# A nanobody on a STAS/SEC14 domain: reading the interface one substitution at a time

## The starting design and how it sits

What is the target? It is a STAS/SEC14 domain-containing protein from the bacterium Aureispira, and the sequence here may be only one domain of it.

Target sequence: MNRIQKIQYKGKEIIYVNYGGLREPEMVKILNQVEQIILSDNKPHLQLTNISDAFATPGFMAAAKIFGKKTQNLTSKSAIVGITGVKALLLKSYNFVSGDKLKAFATEEEAKEYLVQ

What is the binder? It is a nanobody, numbered here straight along its chain rather than by an antibody scheme.

Starting design: QVQLQESGGGLVQAGESLRLSCAASGGTSSIKSFGWFRQAPGKEREFVASIDYPLDVVYAMDFVKGRFTISRDNSKNTLYLQMNSLKPEDTAVYYCAASTPGGTLQRETNVDYWGQGTQVTVSS

Co-folded model of the target and the binder:
């Protein structure tokens, strides 16, 4: 499975990141790879993250906050799907340190429409 | 001179899977982007997916997200396309493609090397 992809949608490029079914060590590895891509590109980006069936541990959240702080000046829009229940508190905590740019959606279709508008 | 040879095409039923392979030979160290295009009957050849060196950045059309997986072996001489949940609209000749500049393969005009194509046919 390609966990990180630059997808073409309605003429726009979206960095798609899928954490589905993963545990913390691999989730942090993917997060670091996404960071490297974004910083190497050094241009504004659109990101779609899917965390359905993924587990957002304290360790992953600590790494994600560092990621968000480092990349916020290159983030045009960021969308996430798979936020349910207590994960909403984690989203709020992430947004506090990352410039309040990550928006949650129920479906990938809704998220993609937001990203390309 | 880089040469690309596809294999793995065939006839399958809707919902089945196929794995395409592309063997690269010749001066392969110059390749920075390695990928797949497809051409359905009566249509223009369109980009499917590619992988860029050295970070293995994957580019893909949205229509293949979640169904197709692109990968390469550690030798960097063979490219794979795993196609799952195939649909009749995936019926096409699939072409392996490569370019020396990275990040550019998404356009047919940027392709430096083409394979001869392998037919994939998905019946309903």
């Amino acid at each position: 499975m390609n966990r990180i992809q630059k997808i073409q949608y309605k003429g726009k490029e979206i960095i798609y990141v899928n954490y589905g079914g993963l545990r913390e060590p691999e989730m942090v590895k993917i997060l670091n790879q996404v960071e490297q891509i974004i910083l190497s590109d050094n241009k504004p980006h659109l990101q779609l993250t899917n965390i359905s069936d993924a587990f957002a541990t304290p360790g992953f959240m600590a790494a994600a906050k560092i990621f968000g702080k480092k990349t916020q000046n290159l983030t045009s829009k960021s969308a996430i799907v798979g936020i349910t229940g207590v994960k909403a508190l984690l989203l709020k905590s992430y947004n506090f340190v990352s410039g309040d740019k990550l928006k949650a959606f129920a479906t990938e279709e809704e998220a993609k429409e937001y990203l390309v508008q | 001179q880089v040469q690309l040879q596809e294999s793995g095409g065939g006839l399958v039923q809707a919902g089945e899977s196929l794995r395409l392979s592309c063997a690269a030979s010749g001066g392969t160290s110059s390749i920075k982007s390695f990928g797949w295009f497809r051409q359905a009957p009566g249509k223009e050849r369109e980009f499917v997916a590619s992988i860029d060196y050295p970070l293995d950045v994957v580019y893909a059309m949205d229509f293949v997200k979640g169904r197709f997986t692109i990968s390469r072996d550690n030798s960097k001489n063979t490219l794979y396309l795993q196609m799952n949940s195939l649909k009749p609209e995936d019926t096409a000749v699939y072409y392996c493609a490569a370019s020396t500049p990275g990040g550019t393969l998404q356009r047919e005009t940027n392709v430096d090397y083409w394979g001869q194509g392998t037919q994939v046919t998905v019946s309903s």

How far can the results be trusted? Both the structures and the verdicts are computed, by a model that scores predicted interfaces; nothing is measured, and whether any of these designs really binds is unknown.

Where does the binder sit? Its CDR2 and the framework just after it run along the target's strand from Ile4 to Tyr9. Binder residues Val58, Ala60 and Asp62 make backbone-to-backbone hydrogen bonds with target Lys6 and Gln8. Around them, binder Leu55 lies against target Gln36, Val57 against Lys6 and Ile37, Val58 against Asn2 and Gln5, and Tyr59 against Lys6, with a hydrogen bond to it. Further along, binder Asp62 forms a salt bridge with target Lys112, and Lys65 forms one with Glu108. CDR3 has no steady contact of its own.

## CDR3 beside CDR2

Problem: Gln106 sits in CDR3 and has no steady partner on the target. Does the Gln106→Leu variant bind more tightly or more loosely than the starting design?

Solution: More tightly, by the model's prediction, and it becomes the current lead. Leu106 itself still touches nothing steadily, but its neighbor Leu105 now rests on target Gln8, while Tyr59 gives up its hydrogen bond to Lys6. The benefit may be indirect, through the shape of the loop.

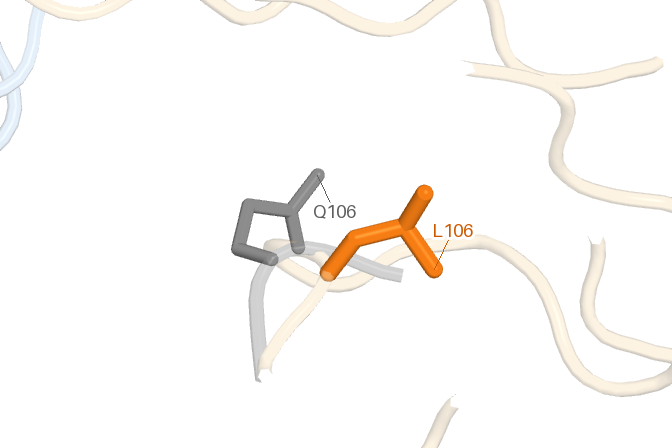
Gln106→Leu in close-up, old side chain gray and new one orange, with no target residue (blue) near enough to be drawn. Dashes in these pictures mark polar contacts in a single prediction; the text follows the consensus of the predictions, so the two can differ.

Problem: In the current lead, Leu55 touches target Gln36 and Ile37, Val57 touches Lys6 and Ile37, Tyr59 lies on Lys6, and Leu105 rests on Gln8. Is the Leu55→Met/Val57→Leu/Tyr59→Arg/Leu105→Glu variant a stronger binder?

Solution: No, it is predicted to be a much weaker one, and the lead stands. Met55 loses its contacts and Leu57 keeps those of Val57. Arg59 gains a salt bridge with target Glu13 but sits near positively charged Lys6, while Glu105 comes near negatively charged Glu13. Repulsion between like charges probably contributes, though the four substitutions can't be separated.

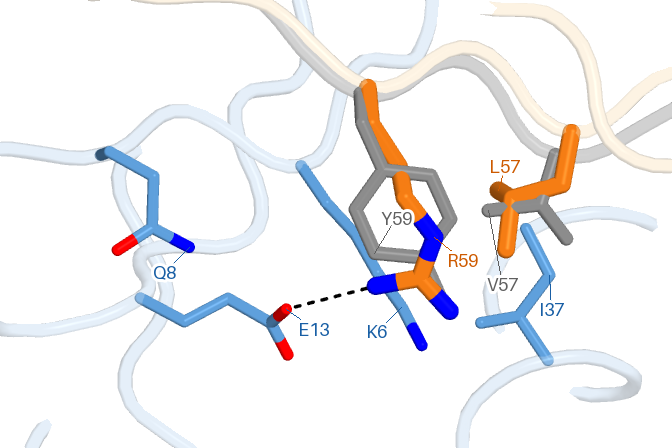
Tyr59→Arg and Val57→Leu in close-up, with target residues Lys6, Gln8, Glu13 and Ile37.

Problem: Val58, in CDR2, nestles against target Asn2 and Gln5 while its backbone pairs with Lys6. Does Val58→Asp improve binding to the target?

Solution: No, the model expects binding to become far worse, and the substitution is dropped. It no longer settles on a reliable placement, so no new contacts can be read. This is a single change, so the loss belongs to it; a charged side chain probably pays too much to give up water in a spot that held a compact, greasy one.

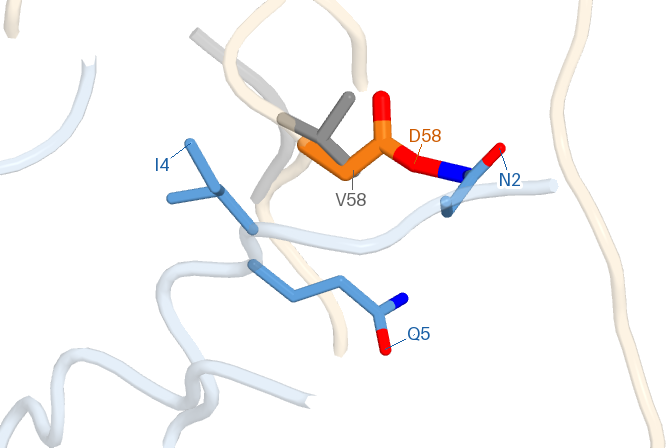
Val58→Asp in close-up, with target residues Asn2, Ile4 and Gln5.

Problem: Ser99, in CDR3, has no steady contact with the target. Would Ser99→Thr make the nanobody bind more tightly or more loosely than the current lead?

Solution: Neither; it is predicted to bind about as well, and the lead is kept. Thr99 also stays clear of the target, though binder Tyr59 recovers its hydrogen bond to Lys6. A small change away from the contacts would be expected to matter little.

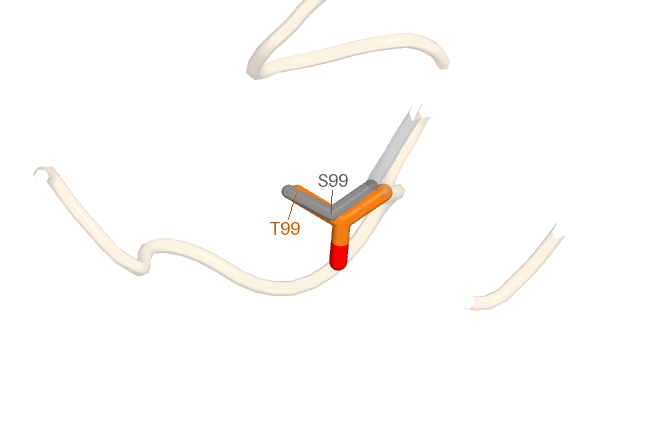
Ser99→Thr in close-up, with no target residue near enough to be drawn.

## CDR2 against the helix and the strand

Problem: Leu55 touches target Gln36 and Ile37, Val57 touches Lys6 and Ile37, and Thr100 in CDR3 touches nothing steadily. Is the Leu55→Arg/Val57→Leu/Thr100→Leu variant a stronger binder?

Solution: No, its predicted binding is about the same, so the lead is unchanged. Arg55 only grazes target Gln36, Ile37 and Ser40, Leu57 keeps the contacts of Val57, and Leu100 finds no partner. Leu105 lets go of Gln8. With so loose a hold, the long arginine probably gains little here.

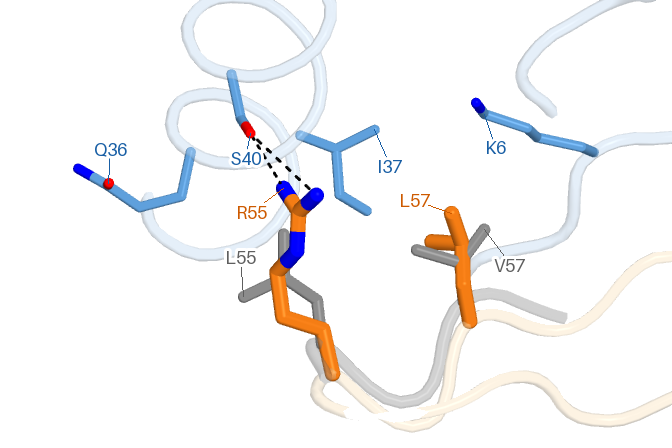
Leu55→Arg and Val57→Leu in close-up, with target residues Lys6, Gln36, Ile37 and Ser40.

Problem: Now four neighbors in CDR2 change together: Leu55, on target Gln36 and Ile37; Val57, on Lys6 and Ile37; Val58, on Asn2 and Gln5 and paired with Lys6; and Tyr59, on Lys6. Does Leu55→Met/Val57→Glu/Val58→Ser/Tyr59→Gln improve binding?

Solution: No, it is predicted to make binding far worse, and the lead stays. The model can't place the variant with confidence. Three of the four substitutions bring in more polar side chains, which probably weakens the greasy contacts, but no single one can be blamed.

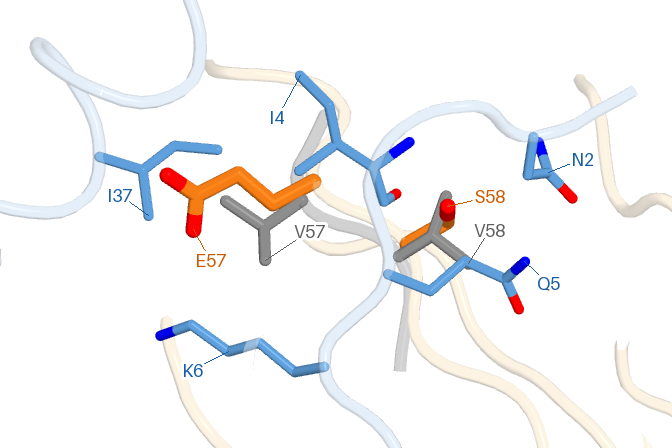
Val58→Ser and Val57→Glu, laid onto the earlier design's pose, with target residues Asn2, Ile4, Gln5, Lys6 and Ile37.

Problem: The same four positions, with the same contacts, can also take bulkier or differently shaped side chains. Does the Leu55→Ile/Val57→Leu/Val58→Tyr/Tyr59→Arg variant bind more tightly or more loosely than the current lead?

Solution: Much more loosely, according to the prediction, so nothing is carried forward. Again there is no dependable pose. Tyr58 is far larger than valine and Arg59 adds positive charge where Tyr59 met Lys6; either could plausibly hurt, and the variant doesn't say which.

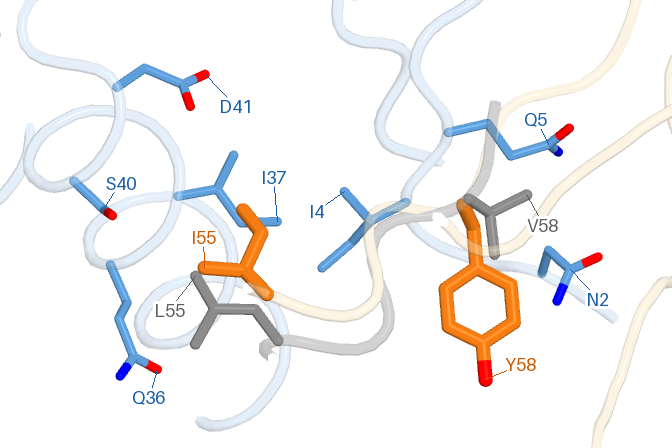
Val58→Tyr and Leu55→Ile, laid onto the earlier design's pose, with target residues Asn2, Ile4, Gln5, Gln36, Ile37, Ser40 and Asp41.

Problem: Leu55 lies on target Gln36 and Ile37, Tyr59 on Lys6, and Leu105 on Gln8. Is the Leu55→Thr/Tyr59→Trp/Leu105→Ile variant a stronger binder?

Solution: No, it is modelled as binding about as well, and the lead remains. Thr55 loses its contacts, but Trp59 still covers target Lys6 and adds a hydrogen bond to Glu13, and Ile105 stays on Gln8. The gain and the loss may roughly cancel.

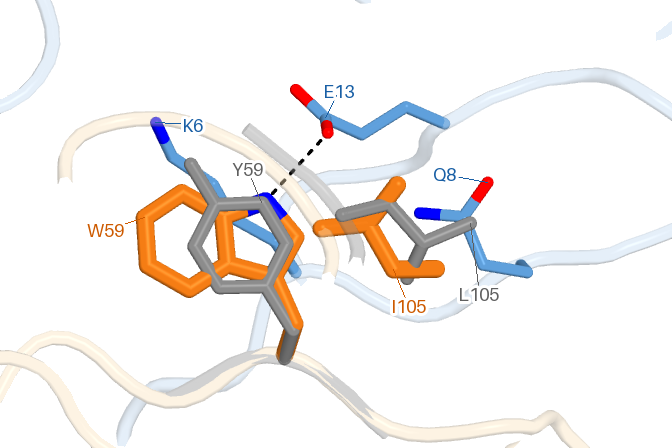
Tyr59→Trp and Leu105→Ile in close-up, with target residues Lys6, Gln8 and Glu13.

Problem: Pro54 has no steady contact, while Leu55 touches target Gln36 and Ile37 and Val57 touches Lys6 and Ile37. Does Pro54→Ser/Leu55→Arg/Val57→Leu improve binding to the target?

Solution: Yes, predicted binding improves, and this variant becomes the current lead. Arg55 now forms a salt bridge with target Asp41 and a hydrogen bond to the backbone of Ile37, despite sitting near Lys6. Leu57 still lies on Lys6. The new opposite-charge pairing is a likely source of the gain, though the share owed to Ser54 is unknown.

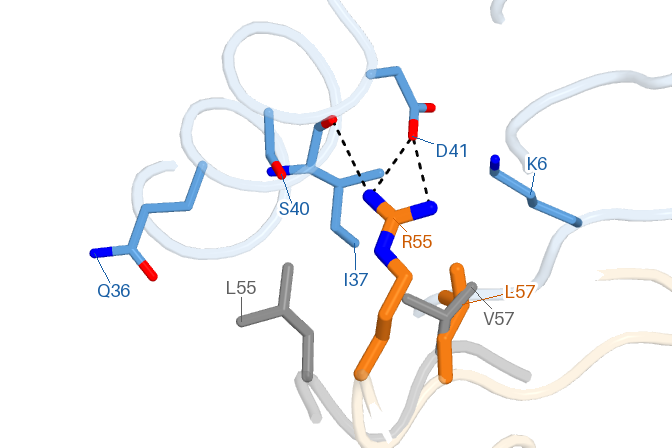
Leu55→Arg and Val57→Leu in close-up, with target residues Lys6, Gln36, Ile37, Ser40 and Asp41.

Problem: In the new lead, Leu57 and Tyr59 both rest on target Lys6, and Leu105 rests on Gln8. Does the Leu57→Asp/Tyr59→Thr/Leu105→Ile variant bind more tightly or more loosely?

Solution: Far more loosely, the model predicts, and the lead holds. No trustworthy pose emerges. Ile105 was tolerated in an earlier variant, so suspicion falls on the other two, which replace large side chains with small polar ones.

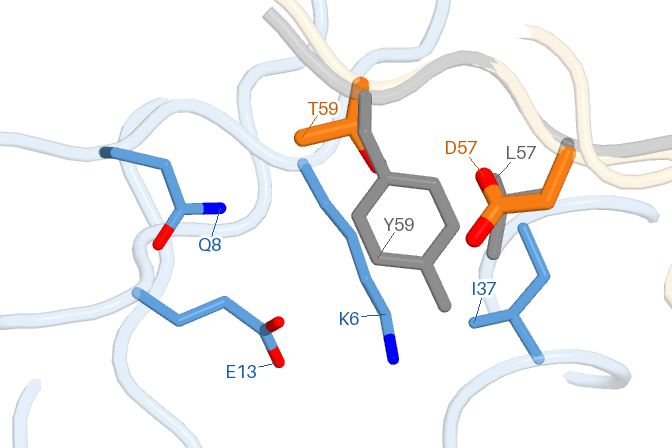
Tyr59→Thr and Leu57→Asp, laid onto the earlier design's pose, with target residues Lys6, Gln8, Glu13 and Ile37.

## CDR3 away from the contacts, and back to CDR2

Problem: Thr109, in CDR3, has no steady contact with the target. Is the Thr109→Glu variant a stronger binder?

Solution: No, it is predicted to bind about as well, and the lead is retained. Glu109 finds no partner either, so its added charge probably has little at the interface to act on.

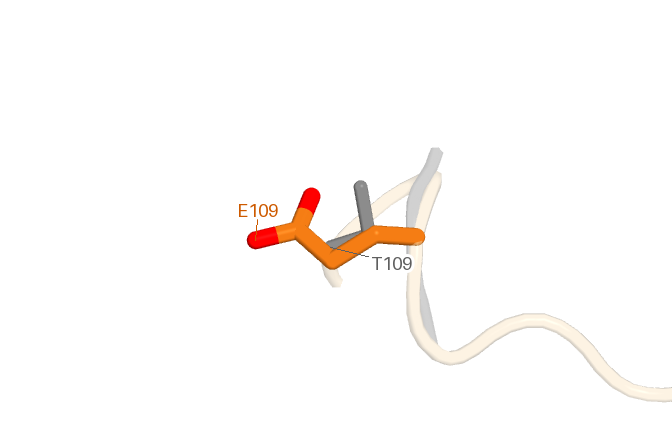
Thr109→Glu in close-up, with no target residue near enough to be drawn.

Problem: Asp52 in CDR2 and Glu108, Thr109 and Val111 in CDR3 all lack steady target contacts. Does Asp52→Glu/Glu108→Pro/Thr109→Glu/Val111→Tyr improve binding?

Solution: No, binding is predicted to become far worse, and the lead is untouched. The binder loses its confident placement. Glu109 alone was neutral, so the trouble probably involves the others; proline, which stiffens a backbone, is one candidate, but the contacts don't settle it.

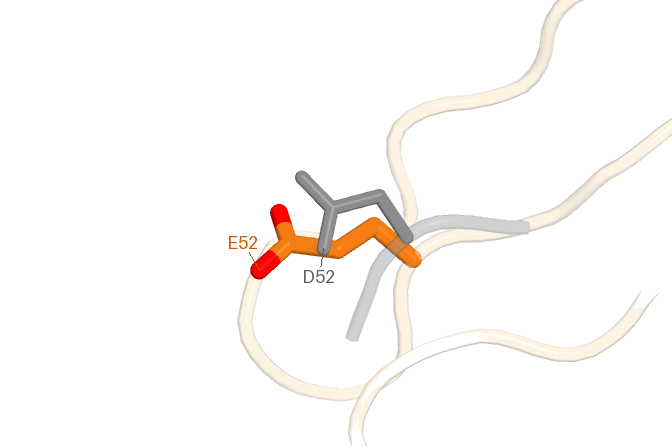
Asp52→Glu, laid onto the earlier design's pose, with no target residue near enough to be drawn.

Problem: Arg55 holds target Asp41 and the backbone of Ile37, Val58 sits on Asn2 and Gln5 and pairs with Lys6, Tyr59 covers Lys6, and Leu105 touches Gln8. Would the Arg55→His/Val58→Ala/Tyr59→Ala/Leu105→Gly variant bind more tightly or more loosely than the current lead?

Solution: Much more loosely, by prediction, so the lead is kept. The model offers no reliable pose. All four side chains shrink, and the combined loss of contact surface is a likely cause.

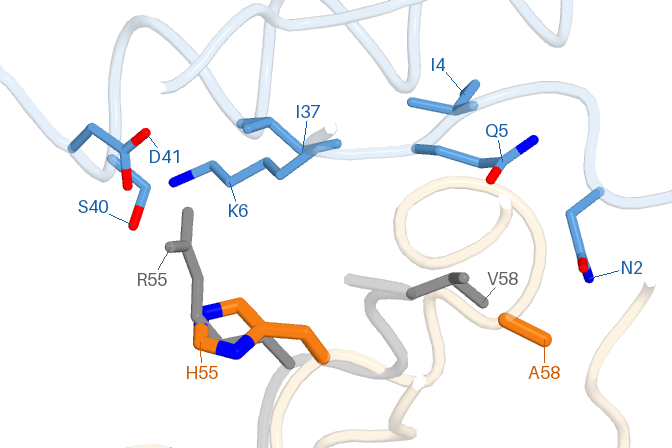
Arg55→His and Val58→Ala, laid onto the earlier design's pose, with target residues Asn2, Ile4, Gln5, Lys6, Ile37, Ser40 and Asp41.

Problem: Phe34 in CDR1 and Pro101, Glu108 and Val111 in CDR3 all lack steady target contacts. Is the Phe34→Met/Pro101→Arg/Glu108→Ala/Val111→Tyr variant a stronger binder?

Solution: Yes, it is predicted to be stronger, and it becomes the current lead. None of the four new side chains touches the target steadily. Instead, Leu106 takes over from Leu105 on target Gln8. That exchange hardly explains the improvement, and the credit can't be divided.

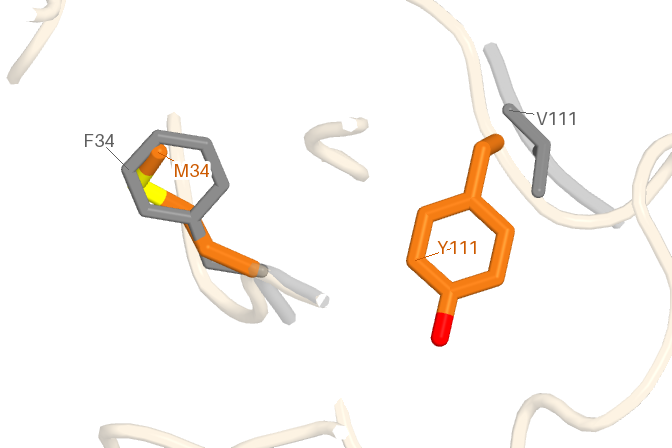
Phe34→Met and Val111→Tyr in close-up, with no target residue near enough to be drawn.

Problem: In this lead, Arg55 bridges to target Asp41, Leu57 lies on Lys6 and Ile37, Tyr59 lies on Lys6, and Thr104 brushes Gln8 and Glu13. Does Arg55→Ser/Leu57→Phe/Tyr59→Ser/Thr104→Pro improve binding to the target?

Solution: No, it is predicted to make binding far worse, and it goes no further. The pose is no longer dependable. Ser55 can't replace arginine's charge, and Ser59 is much smaller than tyrosine; both losses probably count, alongside whatever Phe57 and Pro104 do.

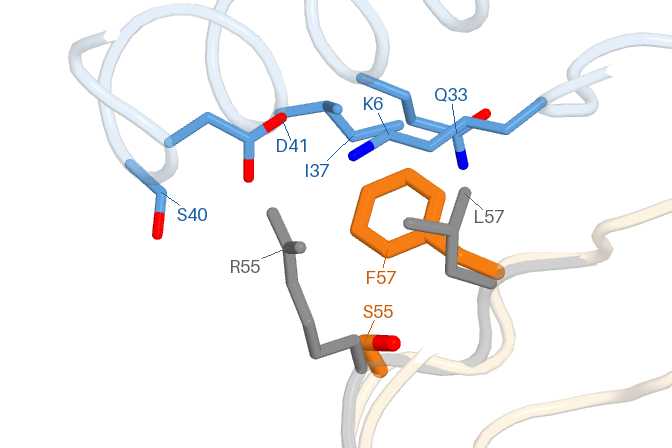
Leu57→Phe and Arg55→Ser, laid onto the earlier design's pose, with target residues Lys6, Gln33, Ile37, Ser40 and Asp41.

Problem: Arg55 bridges to target Asp41, Tyr59 lies on Lys6, and Leu106 rests on Gln8. Does the Arg55→Tyr/Tyr59→Phe/Leu106→Ile variant bind more tightly or more loosely than the current lead?

Solution: Far more loosely, the model expects, and the lead stays in place. It gives no firm pose. Tyr55 lacks the positive charge that pairs with Asp41, a probable cost, but the other two substitutions may share the blame.

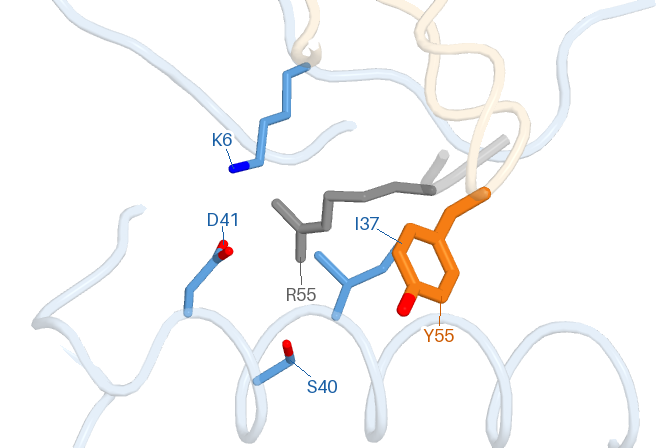
Arg55→Tyr, laid onto the earlier design's pose, with target residues Lys6, Ile37, Ser40 and Asp41.

Problem: Tyr111, in CDR3, arrived with the current lead and has no steady target contact. Is the Tyr111→Val variant a stronger binder?

Solution: No, its predicted binding is about the same, and the lead keeps Tyr111. Val111 makes no steady contact either. Tyrosine here is therefore probably not what made the lead better than its predecessor.

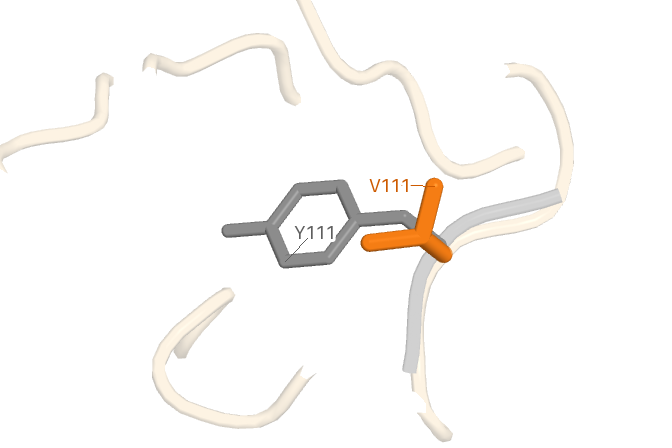
Tyr111→Val in close-up, with no target residue near enough to be drawn.

Problem: Leu57 touches target Lys6 and Ile37, Val58 touches Asn2 and Gln5 and pairs with Lys6, Tyr59 touches Lys6, and Leu106 touches Gln8. Does Leu57→Phe/Val58→Phe/Tyr59→Phe/Leu106→Thr improve binding?

Solution: No, predicted binding becomes far worse, and the lead is unchanged. There is no confident placement to read. Three phenylalanines side by side may be too bulky for this stretch, though Thr106 changes too.

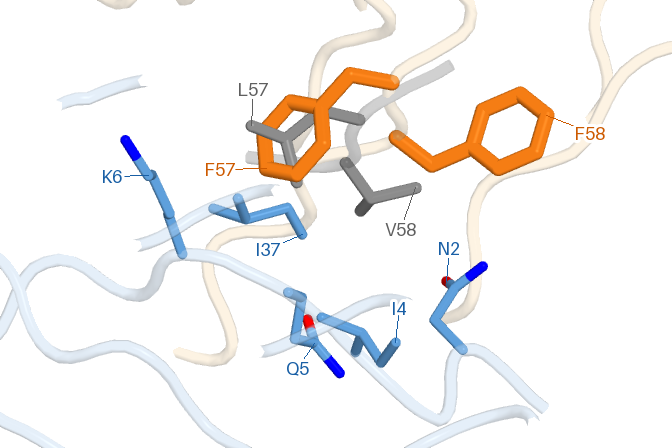
Leu57→Phe and Val58→Phe, laid onto the earlier design's pose, with target residues Asn2, Ile4, Gln5, Lys6 and Ile37.

## The overall best, and what this target wants

Which design finishes best? It is the Phe34→Met/Pro101→Arg/Glu108→Ala/Val111→Tyr variant, which also carries Gln106→Leu and Pro54→Ser/Leu55→Arg/Val57→Leu. It is predicted to bind far better than the starting design.

Final design: QVQLQESGGGLVQAGESLRLSCAASGGTSSIKSMGWFRQAPGKEREFVASIDYSRDLVYAMDFVKGRFTISRDNSKNTLYLQMNSLKPEDTAVYYCAASTRGGTLLRATNYDYWGQGTQVTVSS

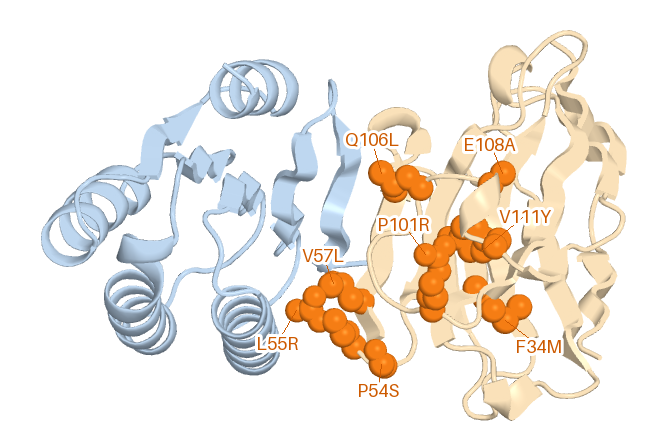
The whole final complex, target pale blue and binder pale orange, with the side chains that differ from the start as orange spheres.

Which positions carry the interface? In the predictions, CDR2 and the framework after it do, by pairing with the target's strand at Lys6 and Gln8. Binder Asp62 and Lys65 add salt bridges to target Lys112 and Glu108; neither was varied, so keeping them is the cautious choice.

What does each position need? At 58, the predictions favor valine: aspartate alone is very damaging, and serine, tyrosine, alanine and phenylalanine appear only in variants that fail alongside other changes. At 57, leucine serves well beside target Lys6 and Ile37, while aspartate, glutamate and phenylalanine occur only in much weaker combinations. At 59, tyrosine is the safe choice and tryptophan is tolerated; every variant with another residue there does far worse, though never as a lone change. At 55, arginine looks useful when it reaches target Asp41, but its benefit was never isolated. In CDR3, a leucine at 105 or 106 can rest on target Gln8.

What should be avoided? The predictions disfavor a negative charge at 58, and they give reason for caution about small or polar replacements at 57 and 59 and about wholesale changes across 55 to 59. Positions without target contacts aren't automatically free: some single substitutions there are neutral, yet combinations can help or hurt in ways the contacts don't explain.